User: Which surface of YbcV, an uncharacterized Escherichia coli protein, does this 86-residue minibinder cover?

Target: MAQVAIFKEIFDQVRKDLNCELFYSELKRHNVSHYIYYLATDNIHIVLENDNTVLIKGLKKVVNVKFSRNTHLIETSYDRLKSREITFQQYRENLAKAGVFRWITNIHEHKRYYYTFDNSLLFTESIQNTTQIFPR

Starting binder: RTYTLRAGARRVEVEVDAPDLDPNAAYEAMSNQKGVDFVAARKEGDRVSILIDIEDDAELGDFIALLVDKKSSAVYRLLNFRVVPR

Backbone model:
């Protein structure tokens, strides 16, 4: 559908230029409330203000998510990804090992919430425009 | 348990045991498998009925789907599927 193509382009563009301000402004313009990134499947599930959803199917290999609550591993992996010591795929694998099943990025709050399988909140990230991690 | 899907099948209905799930909640299934579209998921008694469309050229092989709460995005089940040739 045309809406899927629009959002796919918005995510593709931020992956290329890392222009977070444009990314959030484009999602806001299209009435996006939040999106959910599901680590196991690499899926991006976009939720609009009217509760309609758009699914961008992941392209990366499925990873096993452990039953764990290792917040230290999340924090160290986050720092290592930002310093480019690890790849995004390695970051996904570390988060899965730490017990993260999904993260939710709230577009208006500029916050990202990391959840376990049993829906416990493990980690909250306050996102700066220039240093964010995007599913890629 | 692995649910078998044939490439090109339309409106395939799969039932998942879910006596623990709230009958009044809204459900959705999703995966990253190319050519497999999870159309709807609905709680019916002790089971969730999932409606699936499979394209003729769907990616063959094993994949995982998630059964989620449509409102909260909470993950309730990891489901194993296999796409086989028509």
């Amino acid at each position: 559908m045309a809406q899927v193509a629009i959002f796919k382009e918005i995510f593709d563009q931020v992956r290329k230029d890392l222009n977070c301000e444009l990314f959030y402004s484009e999602l806001k313009r299209h009435n996006v409330s939040h999106y959910i990134y599901y680590l196991a499947t690499d899926n991006i599930h976009i939720v609009l203000e009217n509760d309609n959803t758009v699914l961008i199917k992941g392209l990366k290999k499925v990873v096993n998510v452990k039953f764990s609550r290792n917040t230290h591993l999340i924090e160290t992996s986050y720092d290592r990804l930002k310093s480019r010591e690890i790849t995004f795929q390695q970051y996904r694998e570390n988060l899965a090992k730490a017990g993260v099943f999904r993260w939710i990025t709230n577009i208006h709050e500029h916050k990202r919430y990391y959840y376990t399988f049993d829906n416990s909140l493990l980690f909250t990230e306050s996102i700066q425009n220039t240093t964010q991690i995007f599913p890629r | 348990r692995t649910y078998t899907l044939r490439a090109g099948a339309r409106r395939v209905e799969v039932e998942v045991d879910a006596p623990d799930l709230d009958p009044n909640a809204a459900y959705e299934a999703m995966s990253n498998q190319k050519g497999v579209d999870f159309v709807a998921a609905r709680k019916e008694g002790d089971r969730v009925s999932i409606l699936i469309d499979i394209e003729d050229d769907a990616e063959l092989g094993d994949f995982i789907a998630l059964l989620v709460d449509k409102k909260s995005s909470a993950v309730y089940r990891l489901l194993n599927f296999r796409v086989v040739p028509r």

Expert: It covers a face of beta strands and the adjoining loops. The binder's Met30, Leu66, Val68 and Val75 gather around target Tyr38. Binder residues 31 to 33 hydrogen-bond to target Asn43, Thr41, Lys60 and Lys57, while binder Ser72 and Ser73 bond to target Arg102. All structures and binding effects described here come from computation rather than experiment.

User: What happens with glutamate in place of the binder's Asn32 and threonine in place of its Val75?

Expert: Computed binding goes down sharply, so the starting design remains the incumbent, the best so far. Asn32 was bonding to the target backbone at Thr41 and Lys60, and Val75 lay against target Tyr38 and Phe117. Glutamate lacks asparagine's hydrogen-bond donor, which may matter, but the mutant has no reliable placement to inspect.

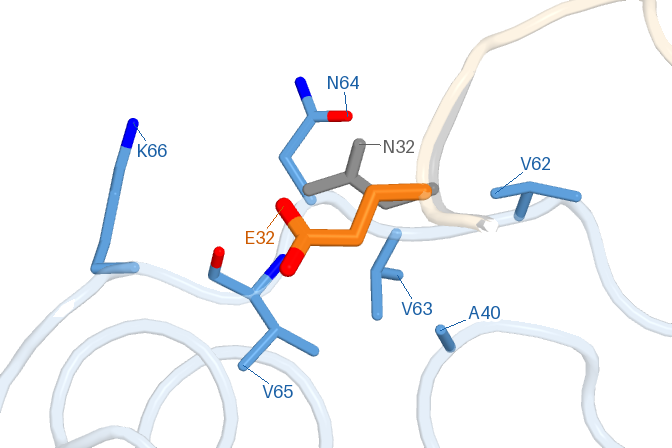
Glutamate in place of Asn32 near target Ala40 and Val62 to Lys66, with the old binder superimposed, the old side chain gray, the new one orange and target residues blue. In every panel, a dashed line is a polar contact in that particular model; the description keeps to bonds found in a majority of the models.

User: And glutamine in place of Ser31, with tyrosine in place of Ala74?

Expert: Again computed binding falls a long way. Ser31 made a backbone hydrogen bond to target Asn43, and Ala74 touched target Asn119. Larger side chains might crowd these loops, though the prediction settles on no clear arrangement.

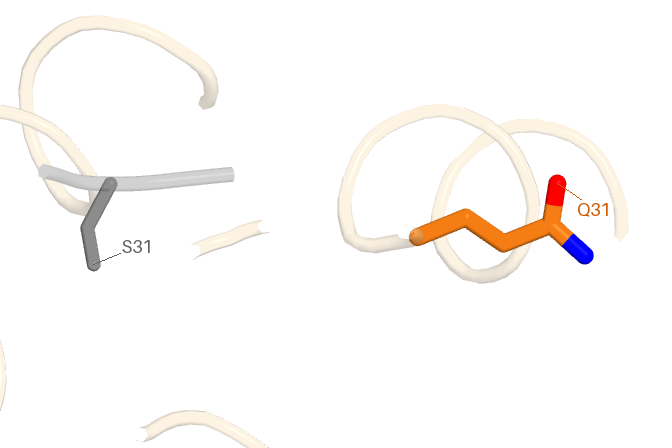
Glutamine in place of binder Ser31.

User: What about arginine in place of Gln33, serine in place of Val68 and aspartate in place of Val75?

Expert: This mutant loses a great deal of computed binding, and its position is uncertain. Both valines rested on target Tyr38, so polar replacements plausibly suit that ring poorly. Gln33, whose backbone bonded to target Lys57, changes too, so the blame cannot be assigned.

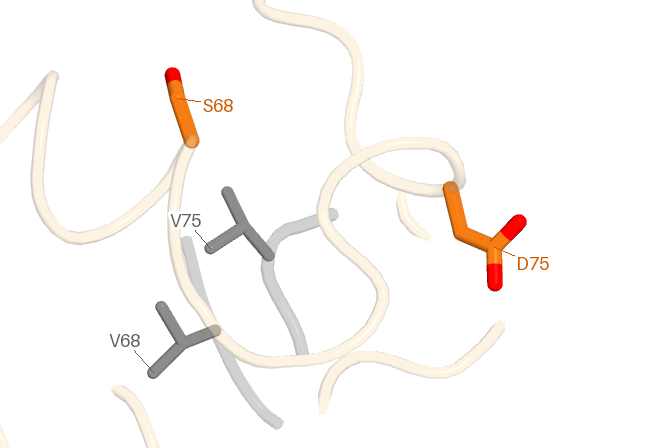
Aspartate in place of binder Val75 and serine in place of Val68.

User: How does the binder fare with methionine in place of Ile64, glutamate in place of Ala74 and lysine in place of Leu78?

Expert: Computed binding probably goes down, and the incumbent stays. Ile64 sat against target Val62, which methionine only grazes. Glu74 still meets target Asn119, and Lys78 keeps target Phe101 while adding Phe117. Looser packing or a charge beside aromatic rings could be costly.

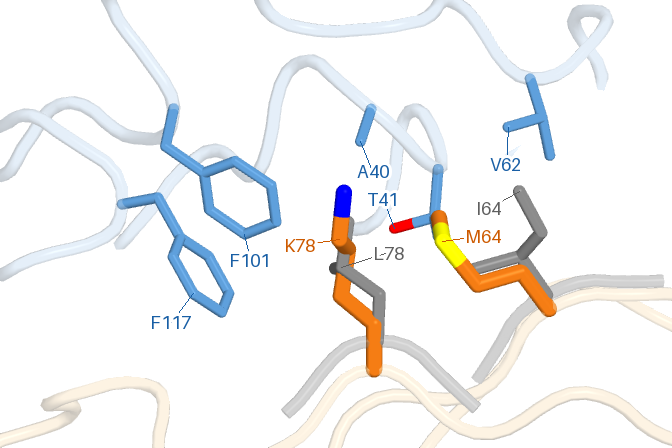
Lysine in place of Leu78 and methionine in place of Ile64, with target Val62, Phe101 and Phe117.

User: Take histidine in place of Met30, glutamate in place of Ser72 and valine in place of Ser73.

Expert: Together they lower computed binding. His30 keeps methionine's contacts with target Tyr38 and Leu55 but trades His45 for a bond to Asn43. Val73 reaches target His34 and Ile104, yet the bonds to target Arg102 from Ser73's hydroxyl and Ser72's backbone disappear. Those losses may outweigh the added packing.

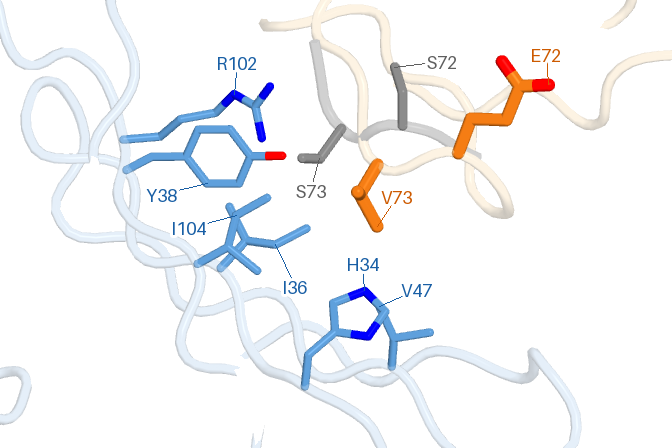
Valine in place of Ser73 and glutamate in place of Ser72, with target His34, Ile36, Arg102 and Ile104.

User: What comes of valine in place of Leu66 and glycine in place of Ser73?

Expert: Computed binding is about level, so neither is kept. Leu66 leaned on target Tyr38 and Thr41, whereas the shorter valine just brushes Phe101. Gly73 gives up serine's side-chain contacts but retains the backbone bond to target Arg102. A new salt bridge from binder Asp37 to target Lys57 may help compensate.

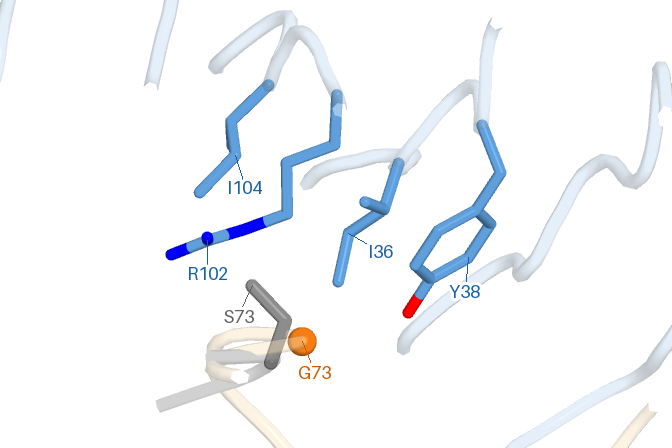
Glycine in place of Ser73, with target Ile36, Tyr38 and Arg102.

User: And glutamine in place of Ser31 alongside leucine in place of Ser73?

Expert: There is a steep drop in computed binding, with no dependable model of the complex. The serines bonded to target Asn43 and Arg102, respectively. Both mutants carrying Gln31 fare badly, which makes it a suspect, although neither isolates it.

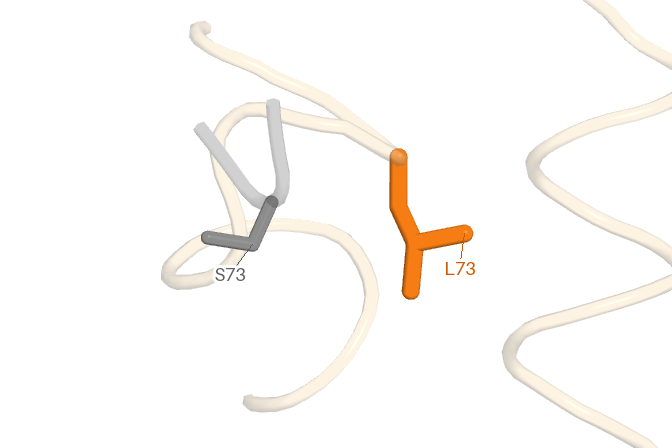
Leucine in place of binder Ser73.

User: What about threonine in place of Met30 with glycine in place of Ser73?

Expert: Computed binding goes up, and this mutant becomes the incumbent. Thr30 gives up methionine's packing against target Tyr38 and Leu55 but hydrogen-bonds to Asn43 and His45, polar partners suited to a hydroxyl. Gly73 bonds through its backbone to target Tyr38 as well as Arg102, perhaps because the loop can settle closer. Glycine brought no net gain alongside Val66, so it is no guarantee of improvement.

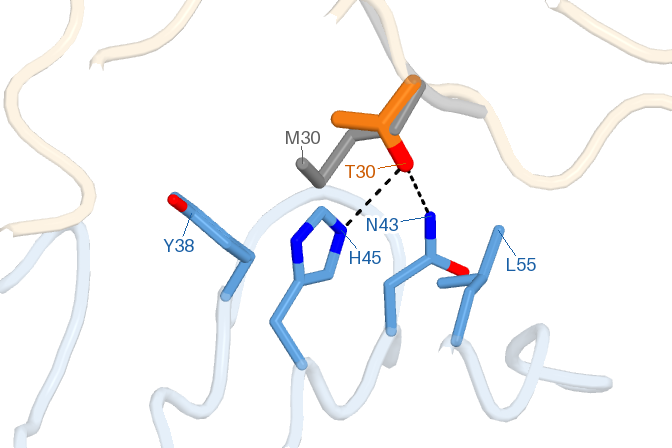
Threonine in place of Met30, with target Tyr38, Asn43, His45 and Leu55.

User: On that incumbent, what do aspartate in place of Asn24, methionine in place of Glu28 and lysine in place of Arg47 do?

Expert: They raise computed binding, and all three carry forward. Only position 28 touches the target consistently: glutamate hydrogen-bonded to target His45 and Thr53, while methionine simply lies against His45. Binder Lys70 gains a backbone bond to that histidine as Thr30 loses contact with it. An uncharged side chain may be easier to bury here, though the other mutations could contribute indirectly.

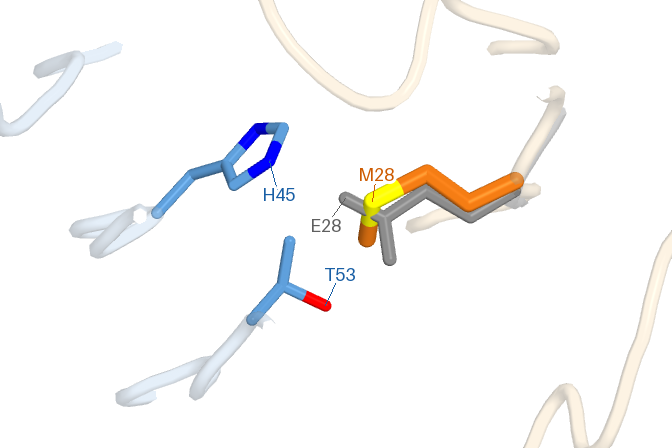
Methionine in place of Glu28, with target His45 and Thr53.

User: How about histidine in place of Asn32 and tyrosine in place of Lys70?

Expert: Computed binding goes down heavily. His32 keeps asparagine's contacts with target Thr41 and adds Gly58, Lys60 and Val62. Tyr70 preserves lysine's contacts with target His45 and Thr53 and adds a hydrogen bond to the latter. The contacts do not explain this loss.

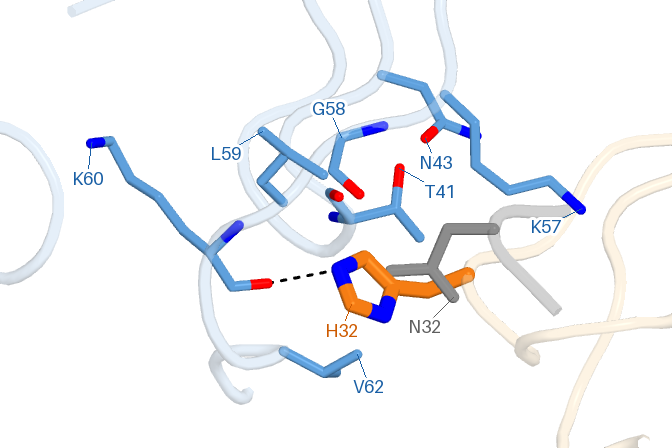
Histidine in place of Asn32, with target Thr41, Gly58, Lys60 and Val62.

User: And glutamate in place of Gln33 with tryptophan in place of Leu66?

Expert: Computed binding is essentially unchanged, and the incumbent stands. Position 33 bonds to target Lys57 through its backbone, which glutamate also does. Tryptophan keeps leucine's contact with target Phe101 and extends to Ala40 and Thr41, but binder Val75 and Leu78 both leave target Phe117. The gains and losses may cancel.

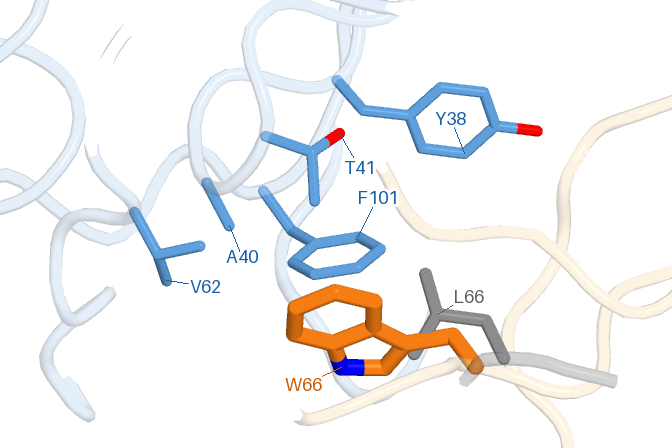
Tryptophan in place of Leu66, with target Ala40, Thr41 and Phe101.

User: What follows from glutamate in place of Met28, valine in place of Ile52 and serine in place of Gly73?

Expert: A large fall in computed binding follows, leaving the binder's placement unresolved. Met28 lay on target His45, Gly73 bonded to target Arg102, and Ile52 had no lasting target contact. Two mutations restore residues that the starting design accommodated, so their effect may depend on context, or shortening Ile52 may disturb the binder's fold.

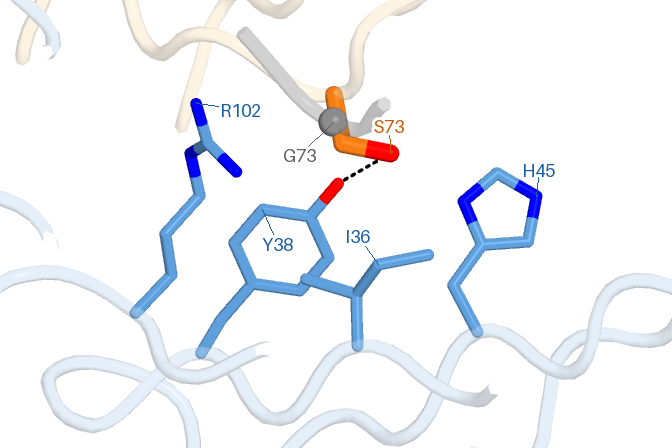
Serine in place of Gly73, with target Ile36, Tyr38, His45 and Arg102.

User: Suppose glutamate in place of Met28 comes with aspartate in place of Asn32 and phenylalanine in place of Lys70.

Expert: Computed binding plunges, and no trustworthy complex emerges. Met28 and Lys70 both met target His45, and Asn32 bonded to the backbone of target Thr41. Aspartate has nearly asparagine's shape but cannot donate to a backbone carbonyl, one possible cause among the three mutations.

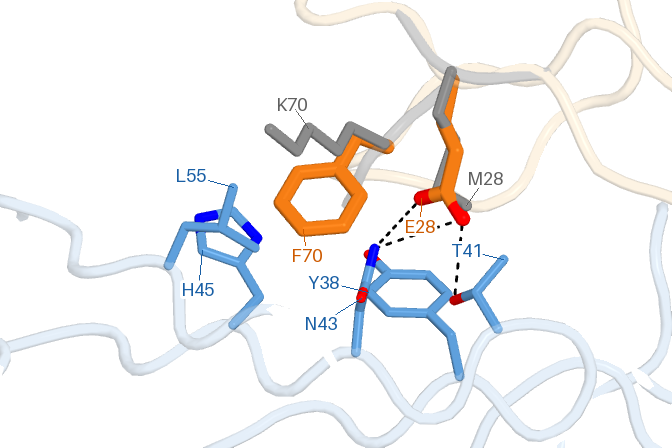
Phenylalanine in place of Lys70 and glutamate in place of Met28, with the old binder superimposed and target Tyr38, Asn43 and His45 drawn.

User: What about leucine in place of Thr30 and leucine in place of Tyr76?

Expert: Computed binding rises, making this the new incumbent. Thr30 offered a hydrogen bond to target Asn43, whereas Leu30 nestles against Tyr38, Asn43 and Leu55. Binder Val68 also regains target Tyr38, and binder Asn32 its bond to target Lys60. Better nonpolar coverage is a reasonable explanation, but Leu76, despite lacking a stable target contact, may share the credit.

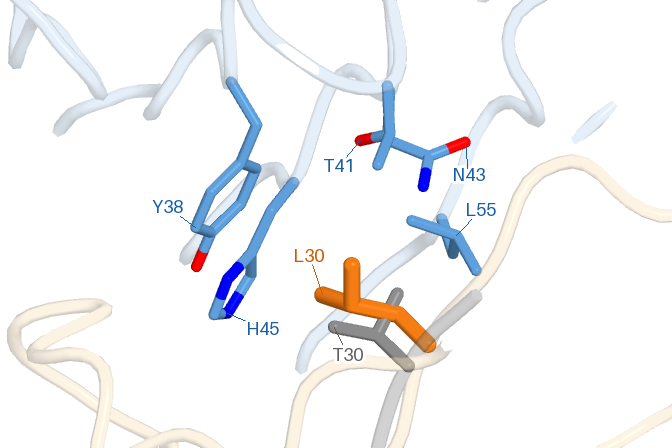
Leucine in place of Thr30, with target Tyr38, Asn43 and Leu55.

User: And valine in place of Ala29 with histidine in place of Gln33?

Expert: That pair sends computed binding down. Position 29 makes no consistent target contact either way, and His33 keeps the backbone bond to target Lys57. Binder Lys70 slips off target Thr53, but the contacts otherwise offer little explanation.

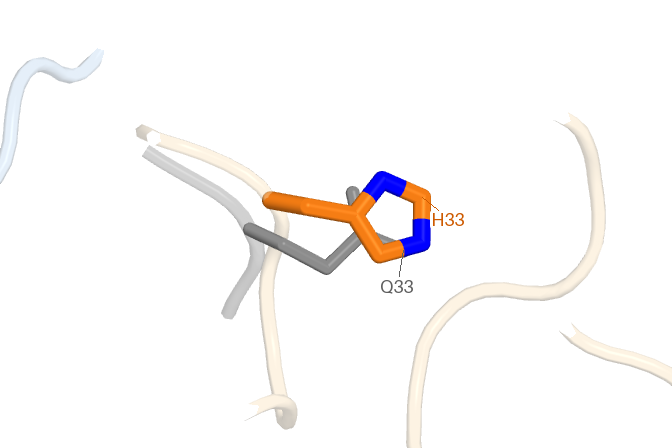
Histidine in place of binder Gln33.

User: What happens with proline in place of Leu60, serine in place of Val68 and valine in place of Lys71?

Expert: Computed binding goes far down, and the mutant cannot be placed with confidence. Val68 covered target Tyr38, while Lys71 formed a salt bridge with target Asp51 and a backbone bond to His34. Losing that nonpolar cover and positive charge could hurt, as could proline constraining the binder's loop at position 60, which had no steady hold on the target.

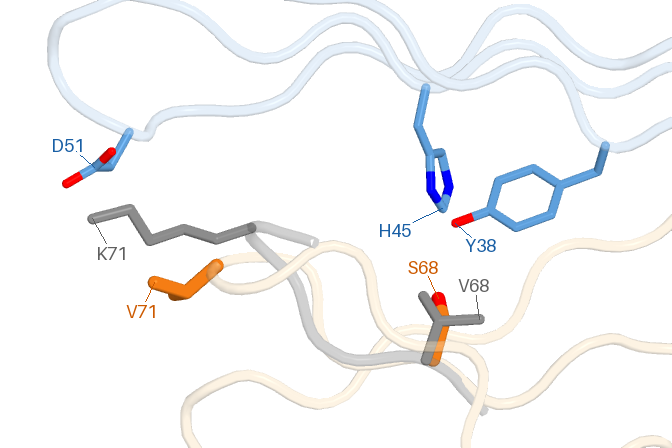
Valine in place of Lys71 and serine in place of Val68, with target Tyr38, His45 and Asp51.

User: Which design comes out best overall?

Expert: The incumbent carrying Asp24, Met28, Leu30, Lys47, Gly73 and Leu76 does, with computed binding far above that of the start.

Final binder: RTYTLRAGARRVEVEVDAPDLDPDAAYMALSNQKGVDFVAARKEGDKVSILIDIEDDAELGDFIALLVDKKSGAVLRLLNFRVVPR

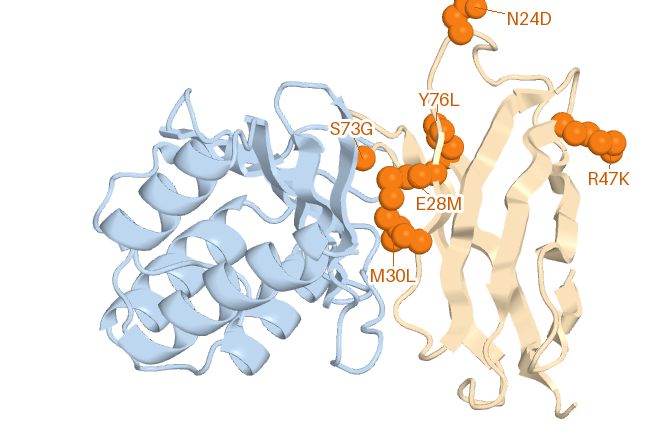
The final complex, with the target pale blue, the binder pale orange and side chains that differ from the start as orange spheres.

User: So what does this target want from a binder?

Expert: The predictions favor nonpolar side chains over its aromatic residues: binder Leu30, Leu66 and Val68 around target Tyr38, binder Val75 and Leu78 at the target's Phe101 and Phe117 patch, and binder Met28 against target His45. Position 66 appears tolerant of different sizes.

Around that packing, they favor backbone hydrogen bonds from binder positions 31, 33 and 36 to target Asn43 and Lys57, and from binder positions 70 to 73 to target His45, His34, Arg102 and Tyr38. Small residues at 31 and 73 fit this arrangement, together with the amide of Asn32 facing the target backbone and the charge of Lys71 facing target Asp51.

They disfavor mutants with polar residues at 68 or 75, bulky ones at 31 or 73, aromatic ones at 70, or replacements for Asn32, even when contacts multiply. Because every mutant combines mutations, these preferences for individual positions remain inferences.